# Side-chain preferences of a nanobody modelled against a Streptomyces polyketide cyclase

A tyrosine on a β-strand was the most distinctive residue of this site, offering a binder both an aromatic ring and backbone groups for hydrogen bonding. The target was a protein annotated as polyketide cyclase / dehydrase and lipid transport, from an unclassified Streptomyces, and the binder was a nanobody. All structures and binding effects were predicted, so experiments might show something different.

Target sequence, possibly a single domain: MQLTMSRLSVPSRTPLPEGLDAELREAGVFWDAVRVPGDSGERVLAVLDDDCGAVIRDACNRTVYFMVRPGAADAWRFPVEARVRVLGTGCYVVVPPPHCDRWAAVFWARPVVNGRVLTRSRRLHAVIQNVVAGASAR

Starting nanobody: QVQLQESGGGLVQAGGSLRLSCAGSGRTFDPSLDAWFRQAPGKEREFVSSIEVPGGFPVYRDSVKGRFTIARDNAANAVYLQMNSLKPEDTAVYYCAALSRENNKLYWGQGTQVTVSS

Predicted complex (target, then binder):
């Protein structure tokens, strides 16, 4: 049981920050995060276009985080070289406020629109698999 | 293997100041963010402050804004929390934490006691 190493703060009551500042949020509560680095992450974002929920961009790490229903990505498998990571309980993500300041290291690649935080897991899974499998298909 | 070590805690009178330090060790330690949390006896651990690496953007819990300042020495890979105008409700064990850029896991220090007497 690995939950004991986490002396977590009181869980937030909302899936995203309500103030003006970014917050450090644990995955596994309202969402799990799927971290897709580099050009693959940007391609997934482009293929999804507006058919996704909110998406976080981390400029310092050149990566994006998609949010899915907790547990939905637990069985996903990708080639190791794709460096895709599924982040659930025990993992943390810096989440920007709704009105992201581009001076911060993280900001919204896709903001919340009409209350939509989550991306459909089946859709995201298929797009990521096609992007990482198709990198050399051209 | 990441190890974090806090120092600078102690006993201080209300209105006084303390400066906490946290140093990380481990050759592969590469945090994306450093943070301070605190936990008073019988209460849940709560966020105090954080600073992004290397961007330097600080965030504070509302109750400490204007009194606490977080800063990072990137060369020393160390983070500090300057605590001014301390109040009895600031009494807690203070923990430094670091978010791993590699795996998004939080690593925790052992904690340092801060006691503010009235």
């Amino acid at each position: 049981m690995q939950l004991t190493m986490s002396r977590l703060s009181v869980p937030s009551r909302t899936p995203l920050p309500e103030g003006l500042d970014a917050e450090l949020r644990e995955a596994g509560v309202f969402w799990d995060a799927v971290r897709v680095p580099g050009d693959s992450g940007e391609r997934v974002l482009a293929v999804l276009d507006d058919d996704c929920g909110a998406v976080i961009r981390d400029a310092c790490n050149r990566t994006v985080y998609f949010m899915v229903r907790p547990g939905a990505a637990d069985a996903w498998r990708f080639p190791v070289e794709a460096r895709v990571r599924v982040l659930g309980t025990g993992c943390y993500v810096v989440v920007p406020p709704p009105h992201c300041d581009r001076w911060a290291a993280v900001f919204w690649a896709r903001p919340v629109v009409n209350g939509r935080v989550l991306t459909r897991s089946r859709r995201l899974h298929a797009v990521i698999q096609n992007v990482v499998a198709g990198a050399s298909a051209r | 293997q990441v190890q974090l070590q806090e120092s600078g805690g102690g006993l201080v009178q209300a209105g006084g100041s303390l400066r906490l330090s946290c140093a990380g060790s481990g050759r592969t330690f590469d945090p994306s963010l450093d943070a301070w949390f605190r936990q008073a006896p019988g209460k849940e651990r709560e966020f105090v402050s954080s600073i992004e690496v290397p961007g330097g953007f600080p965030v504070y819990r509302d109750s400490v804004k204007g009194r606490f300042t977080i800063a990072r020495d990137n060369a020393a890979n160390a983070v500090y929390l300057q605590m001014n105008s301390l109040k009895p409700e600031d009494t807690a064990v203070y923990y430094c934490a670091a978010l791993s850029r590699e795996n998004n896991k939080l690593y925790w220090g052992q904690g340092t006691q801060v006691t503010v007497s009235s």

Residues were numbered sequentially along each chain, without an antibody scheme. Initially, the binder's CDR3 loop lay against target Tyr92 and Arg35, while CDR2 approached target Cys60. Every mutation was made in the binder, and each design was compared with the reference, the best design up to that point.

## 1. E52Y/P54I/K105A

In CDR2, binder Glu52 only grazed target Val94, Ala105 and Val106, and Pro54 rested on target Cys60. Binder Lys105, in CDR3, lay against target Cys91. E52Y/P54I/K105A ranked better and became the reference.

Tyr52 hydrogen-bonded to target Asp58 and pressed against that residue, Cys60, Val94 and Val106, whereas binder Ile54 and Ala105 made only slight contact. The pose shifted, bringing framework Phe37 and Phe47 onto target Leu24 and framework Arg45 onto target Leu8. An aromatic ring plausibly suited this largely nonpolar patch better than a carboxylate, although its contribution was not isolated.

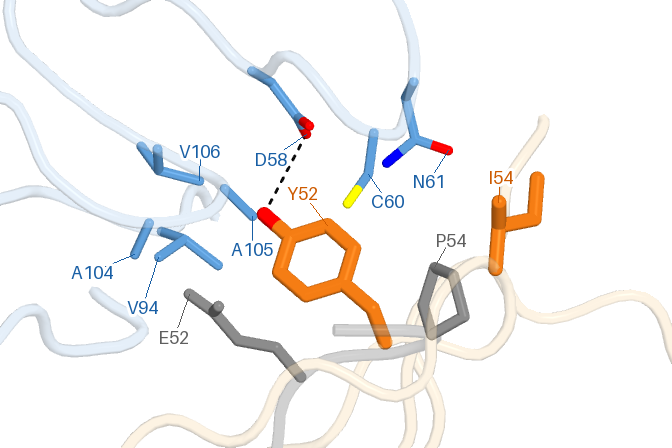
E52Y and P54I near target Asp58, Cys60, Val94 and Val106, with old side chains in gray, new ones in orange and target residues in blue. Only one of the repeated predictions is pictured each time, with dashes for its possible hydrogen bonds; a bond that most other predictions lack is treated as absent in the text.

## 2. F29S/F57Y

Binder Phe29, in CDR1, had no lasting target contact, while Phe57, in CDR2, lay on target Ala105. F29S/F57Y was predicted to be helpful and was carried forward.

Ser29 also stayed clear of the target. Tyr57 additionally reached target Val106, which may explain the gain despite binder Arg45 leaving target Leu8.

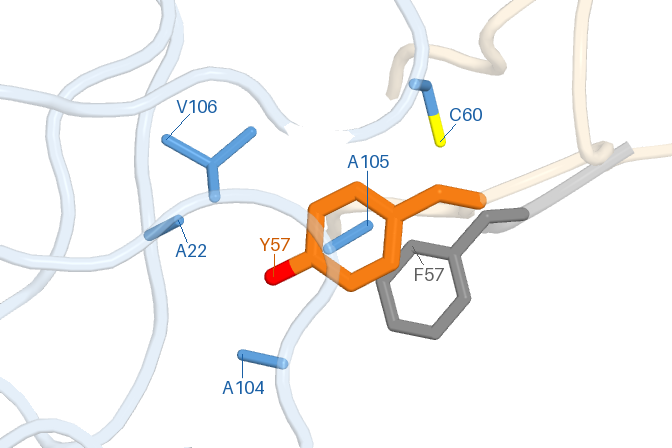
F57Y beside target Ala105 and Val106.

## 3. L99M/N103T

Within CDR3, binder Leu99 leaned on target Tyr92, and Asn103 skimmed target Arg35, Arg85, Leu87 and Cys91. The calculation favored L99M/N103T, making it the new reference.

Met99 and Thr103 touched the same residues as their predecessors, so the contacts did not explain the improvement.

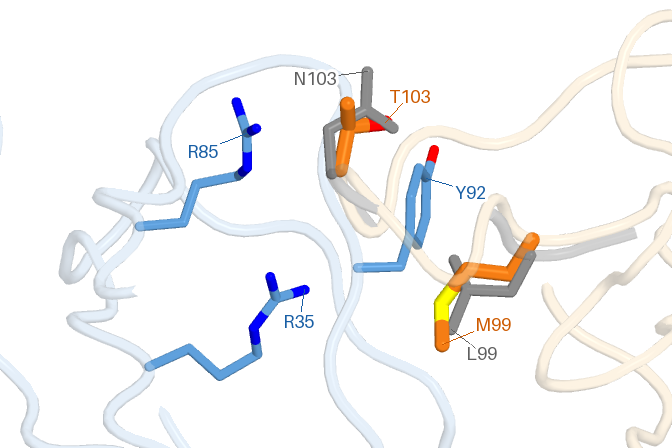
L99M and N103T with target Arg35, Arg85 and Tyr92.

## 4. I54D/Y57K

Binder Ile54 brushed target Cys60 and Asn61, and Tyr57 covered target Ala105 and Val106. I54D/Y57K was expected to hurt and was not kept.

Asp54 only grazed target Asn61, and Lys57 left its nonpolar partners for a faint contact with target Trp103. Charged groups were probably poor substitutes on this surface.

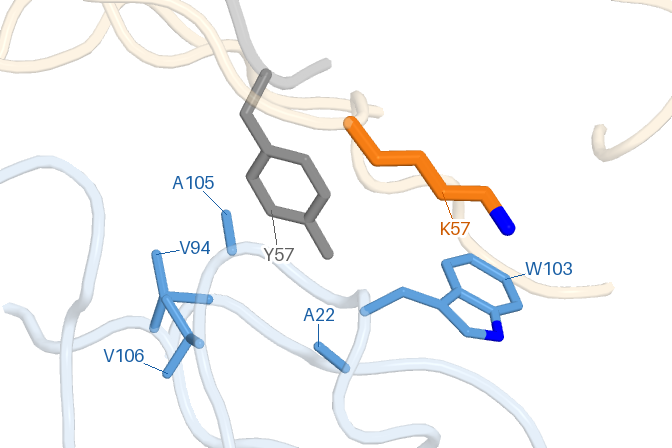
Y57K near target Trp103, Ala105 and Val106.

## 5. G55L/N104S

Binder Gly55, in CDR2, lay at the fringe of target Cys60. In CDR3, Asn104 hydrogen-bonded to target Arg35, Tyr65 and the Tyr92 backbone, paired its own backbone with that tyrosine's, and rested on target Leu87. G55L/N104S ranked worse than the reference.

Leu55 settled on target Cys60, and binder Trp108 reached target Tyr92. Ser104, however, lost the side-chain bonds to target Tyr65 and Tyr92, and binder Arg101 lost its backbone bond to target Arg35. Serine was probably unable to bridge as many partners as the longer amide.

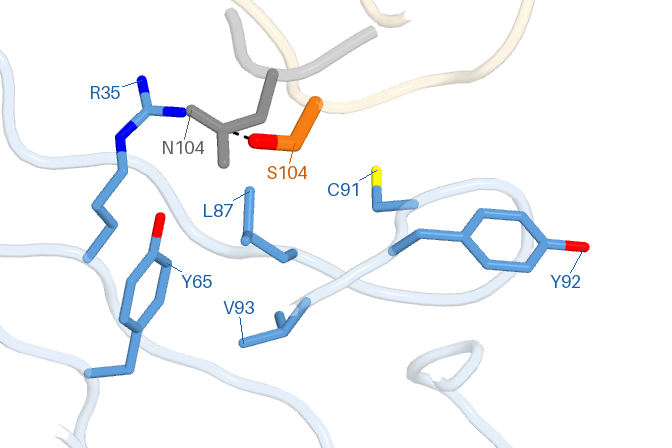
N104S among target Arg35, Tyr65, Leu87 and Tyr92.

## 6. D34M/P58K

Neither binder Asp34 in CDR1 nor Pro58 in CDR2 touched the target consistently. D34M/P58K was predicted to be harmless but no improvement, and the reference stayed.

Met34 and Lys58 likewise remained off the interface, which probably accounted for the tolerance.

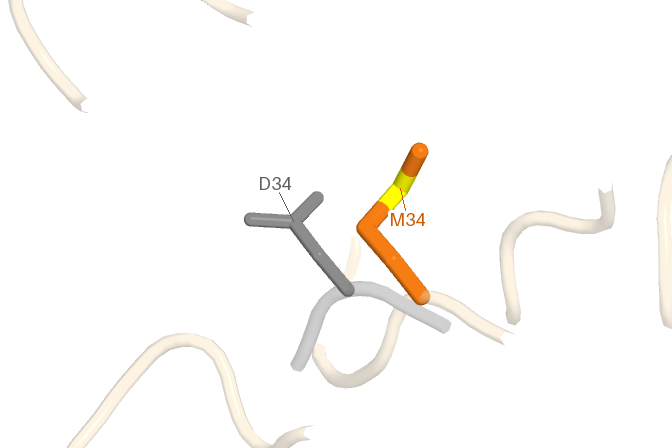
D34M, with no target residue close enough to be drawn.

## 7. S50W/Y52N/M99L

Binder Ser50, in CDR2, grazed target Leu24, Tyr52 spanned the target's Asp58 patch, and Met99 lay on target Tyr92. S50W/Y52N/M99L was predicted to weaken binding greatly.

Trp50 met target Ala22 and Val94, and Leu99 stayed on target Tyr92, but Asn52 merely skimmed target Ala105 and Val106. Binder Leu33 and Phe47 left target Leu24 as Leu106 moved onto it. Shrinking position 52 while enlarging position 50 may have unsettled the whole face.

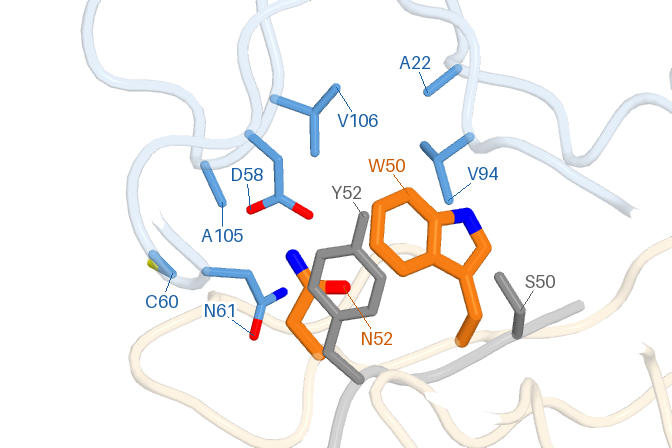
S50W and Y52N near target Ala22, Asp58, Cys60 and Val94.

## 8. Y57F/E102D/A105P

Binder Tyr57 lay on target Ala105 and Val106. In CDR3, Glu102 formed a salt bridge with target Arg85 and backbone hydrogen bonds to it and Arg35, while binder Ala105 brushed target Gly90 and Cys91. The calculation strongly disfavored Y57F/E102D/A105P.

Phe57 lost target Val106, Asp102 retained only the backbone bond to target Arg85, and binder Met99 left target Tyr92. Aspartate was probably too short for the salt bridge. Pro105 kept its slight contacts but may have strained the loop.

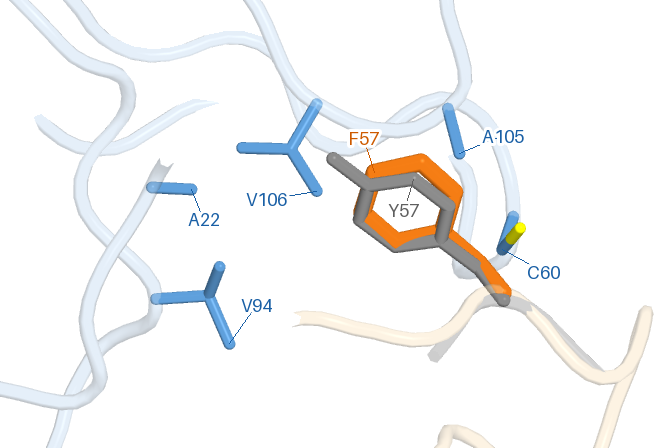
Y57F beside target Ala105 and Val106.

## 9. G55Q/T103E/N104M

Binder Gly55 and Thr103 made only glancing contacts, near target Cys60 and the arginines respectively, whereas Asn104 bonded to target Arg35, Tyr65 and Tyr92. G55Q/T103E/N104M ranked far worse.

Gln55 hydrogen-bonded to the backbone of target Cys60, but Glu103 formed no salt bridge. Met104 lay against target Tyr65 and Leu87 and kept the backbone pairing, yet lost the side-chain hydrogen bonds. Nonpolar contact apparently could not replace them.

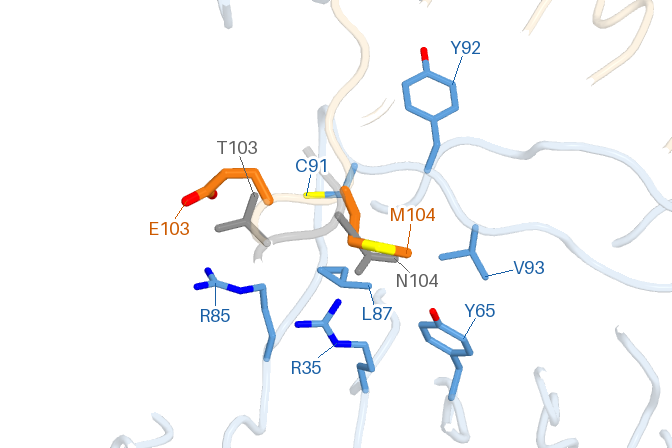
T103E and N104M among target Arg35, Tyr65, Arg85 and Tyr92.

## 10. Y52H/I54P/M99L

Binder Tyr52 bridged target Asp58, Cys60 and the nearby valines, Ile54 brushed target Cys60 and Asn61, and Met99 rested on target Tyr92. Y52H/I54P/M99L was expected to hurt considerably.

His52 kept only target Cys60, Pro54 had no lasting contact, and Leu99 hardly reached target Tyr92. The smaller, more polar ring may have covered the patch poorly, though the other mutations also undid changes from favored designs.

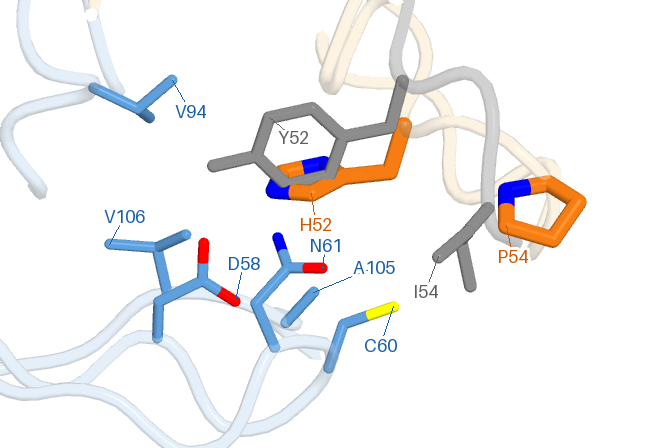
Y52H and I54P near target Asp58, Cys60, Val94 and Val106.

## 11. Y52M/M99W/L106Y

Binder Met99 and Leu106 both lay against target Tyr92, while Tyr52 held the target's Asp58 patch. Y52M/M99W/L106Y was predicted to be very harmful.

The binder could not be placed reliably, leaving no new contacts to interpret. Crowding by the added rings around target Tyr92 was one possible cause.

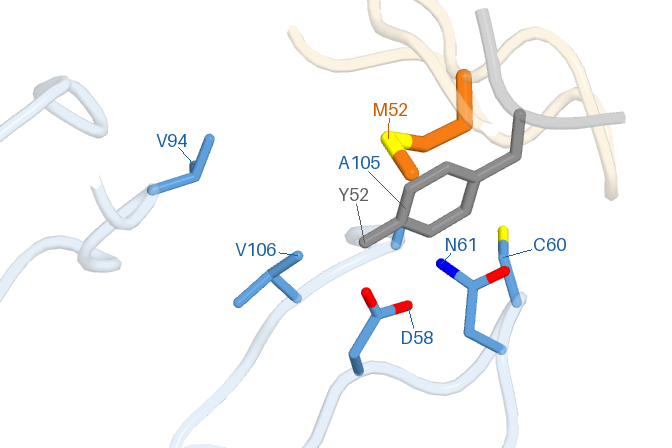
Y52M with target Asp58, Cys60, Val94 and Val106.

## 12. Y57W/N104I

Binder Tyr57 covered target Ala105 and Val106, and Asn104 linked target Arg35, Tyr65 and Tyr92. Against the reference, Y57W/N104I ranked much worse.

Trp57 preserved the tyrosine's contacts. Ile104 touched target Leu87 and Cys91 but lost every hydrogen bond, including the backbone pairing. Binder Arg101 and Glu102 also released target Arg35, so disruption of CDR3 was the likelier cause.

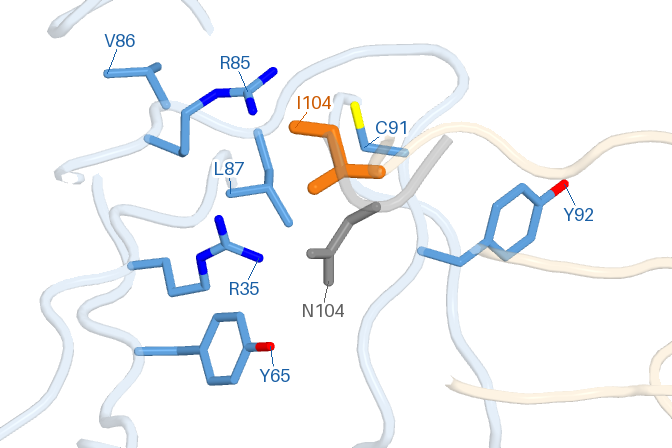
N104I among target Arg35, Tyr65, Leu87, Cys91 and Tyr92.

## 13. M99V/L106W

Binder Met99 and Leu106 shared target Tyr92 as their partner. M99V/L106W was heavily disfavored by the calculation.

No trustworthy binding arrangement emerged. As in design 11, an aromatic residue occupied position 106, suggesting limited room there, but position 99 had changed on both occasions.

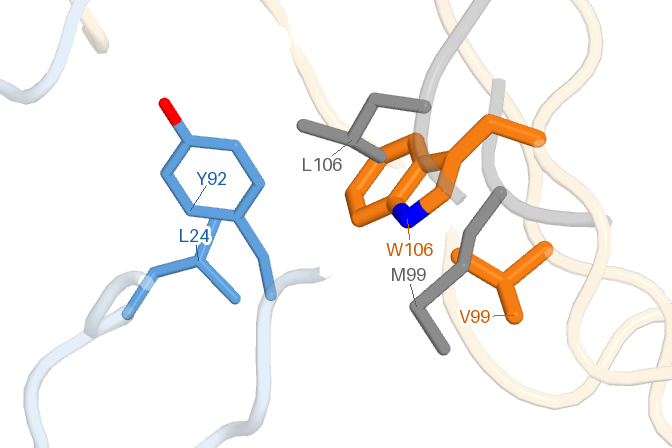
M99V and L106W with target Leu24 and Tyr92.

## 14. G55Y/Y57G

Binder Gly55 skirted target Cys60, and Tyr57 rested on target Ala105 and Val106. G55Y/Y57G was predicted to weaken binding.

Tyr55 lay on target Cys60, but Gly57 had no steady partner, and binder Tyr52 no longer pressed on target Asp58 or Cys60. The relocated ring may have competed with Tyr52 while leaving its former patch uncovered.

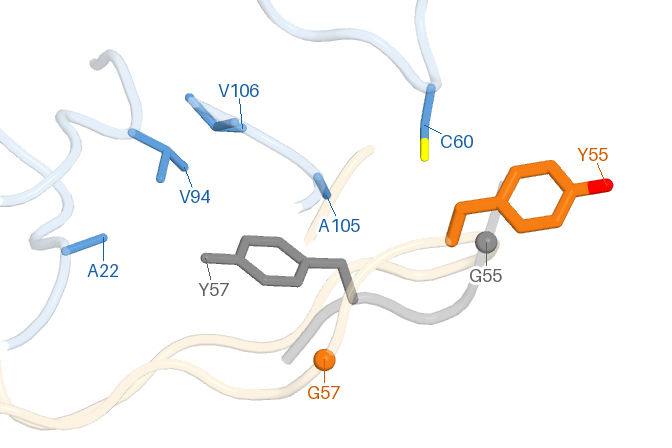
G55Y and Y57G near target Cys60, Ala105 and Val106.

## 15. S50V/Y52I

Binder Ser50 just reached target Leu24, and Tyr52 bonded to target Asp58 while covering Cys60, Val94 and Val106. S50V/Y52I ranked about level with the reference and was not adopted.

Ile52 kept only target Cys60, but Val50 settled on target Leu24 and binder Ile54 on target Cys60. These nonpolar gains may have offset the losses, so the bond to target Asp58 appeared dispensable in this setting.

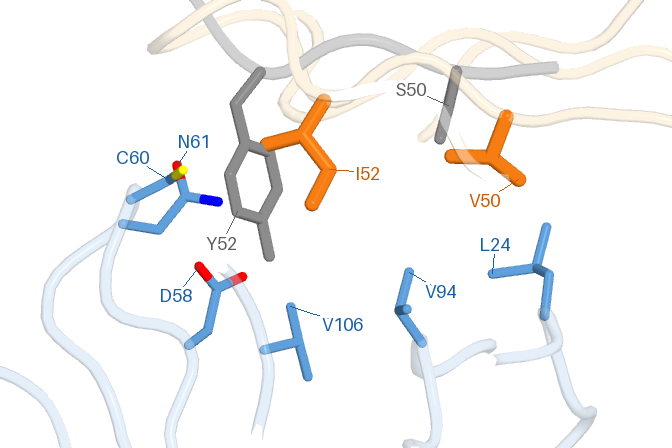
S50V and Y52I near target Leu24, Asp58 and Cys60.

## What the predictions favored at this site

Design 3, carrying F29S/E52Y/P54I/F57Y/L99M/N103T/K105A, was the best overall. It ranked far better than the start, and its interface was predicted with confidence.

Final sequence: QVQLQESGGGLVQAGGSLRLSCAGSGRTSDPSLDAWFRQAPGKEREFVSSIYVIGGYPVYRDSVKGRFTIARDNAANAVYLQMNSLKPEDTAVYYCAAMSRETNALYWGQGTQVTVSS

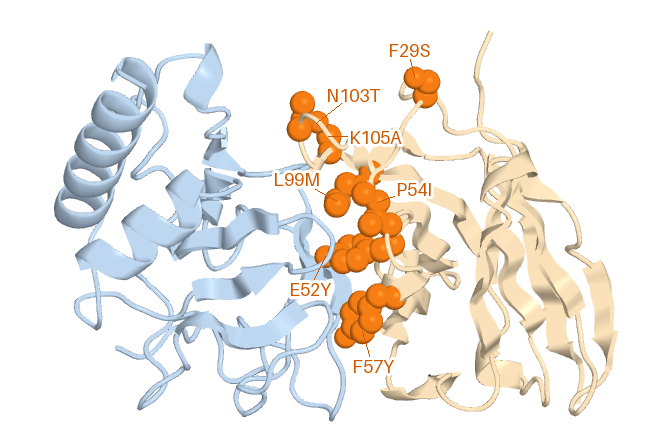
The final complex, with the target in pale blue, the binder in pale orange and side chains differing from the start as orange spheres.

Because mutations were always combined, preferences at single positions remained inferences. In CDR3, the predictions favored Asn104 bonding to target Arg35, Tyr65 and Tyr92, Glu102 reaching target Arg85, and Arg101 engaging target Arg35 and Asn61. Medium-sized aliphatic residues, binder Met99 and Leu106, suited the ring of target Tyr92.

In CDR2, the predictions favored tyrosine at 57, over target Ala105 and Val106, and tyrosine at 52, although isoleucine was tolerated there alongside binder Val50. Binder Leu33, Phe37 and Phe47 covered target Leu24, while framework Glu44 and Lys65 formed salt bridges with target Arg13 and Asp21, respectively.

The calculations argued against designs that replaced binder Asn104, shortened Glu102, put an aromatic residue at 106 or a larger side chain at 55, placed small polar residues at 52, or removed the ring at 57.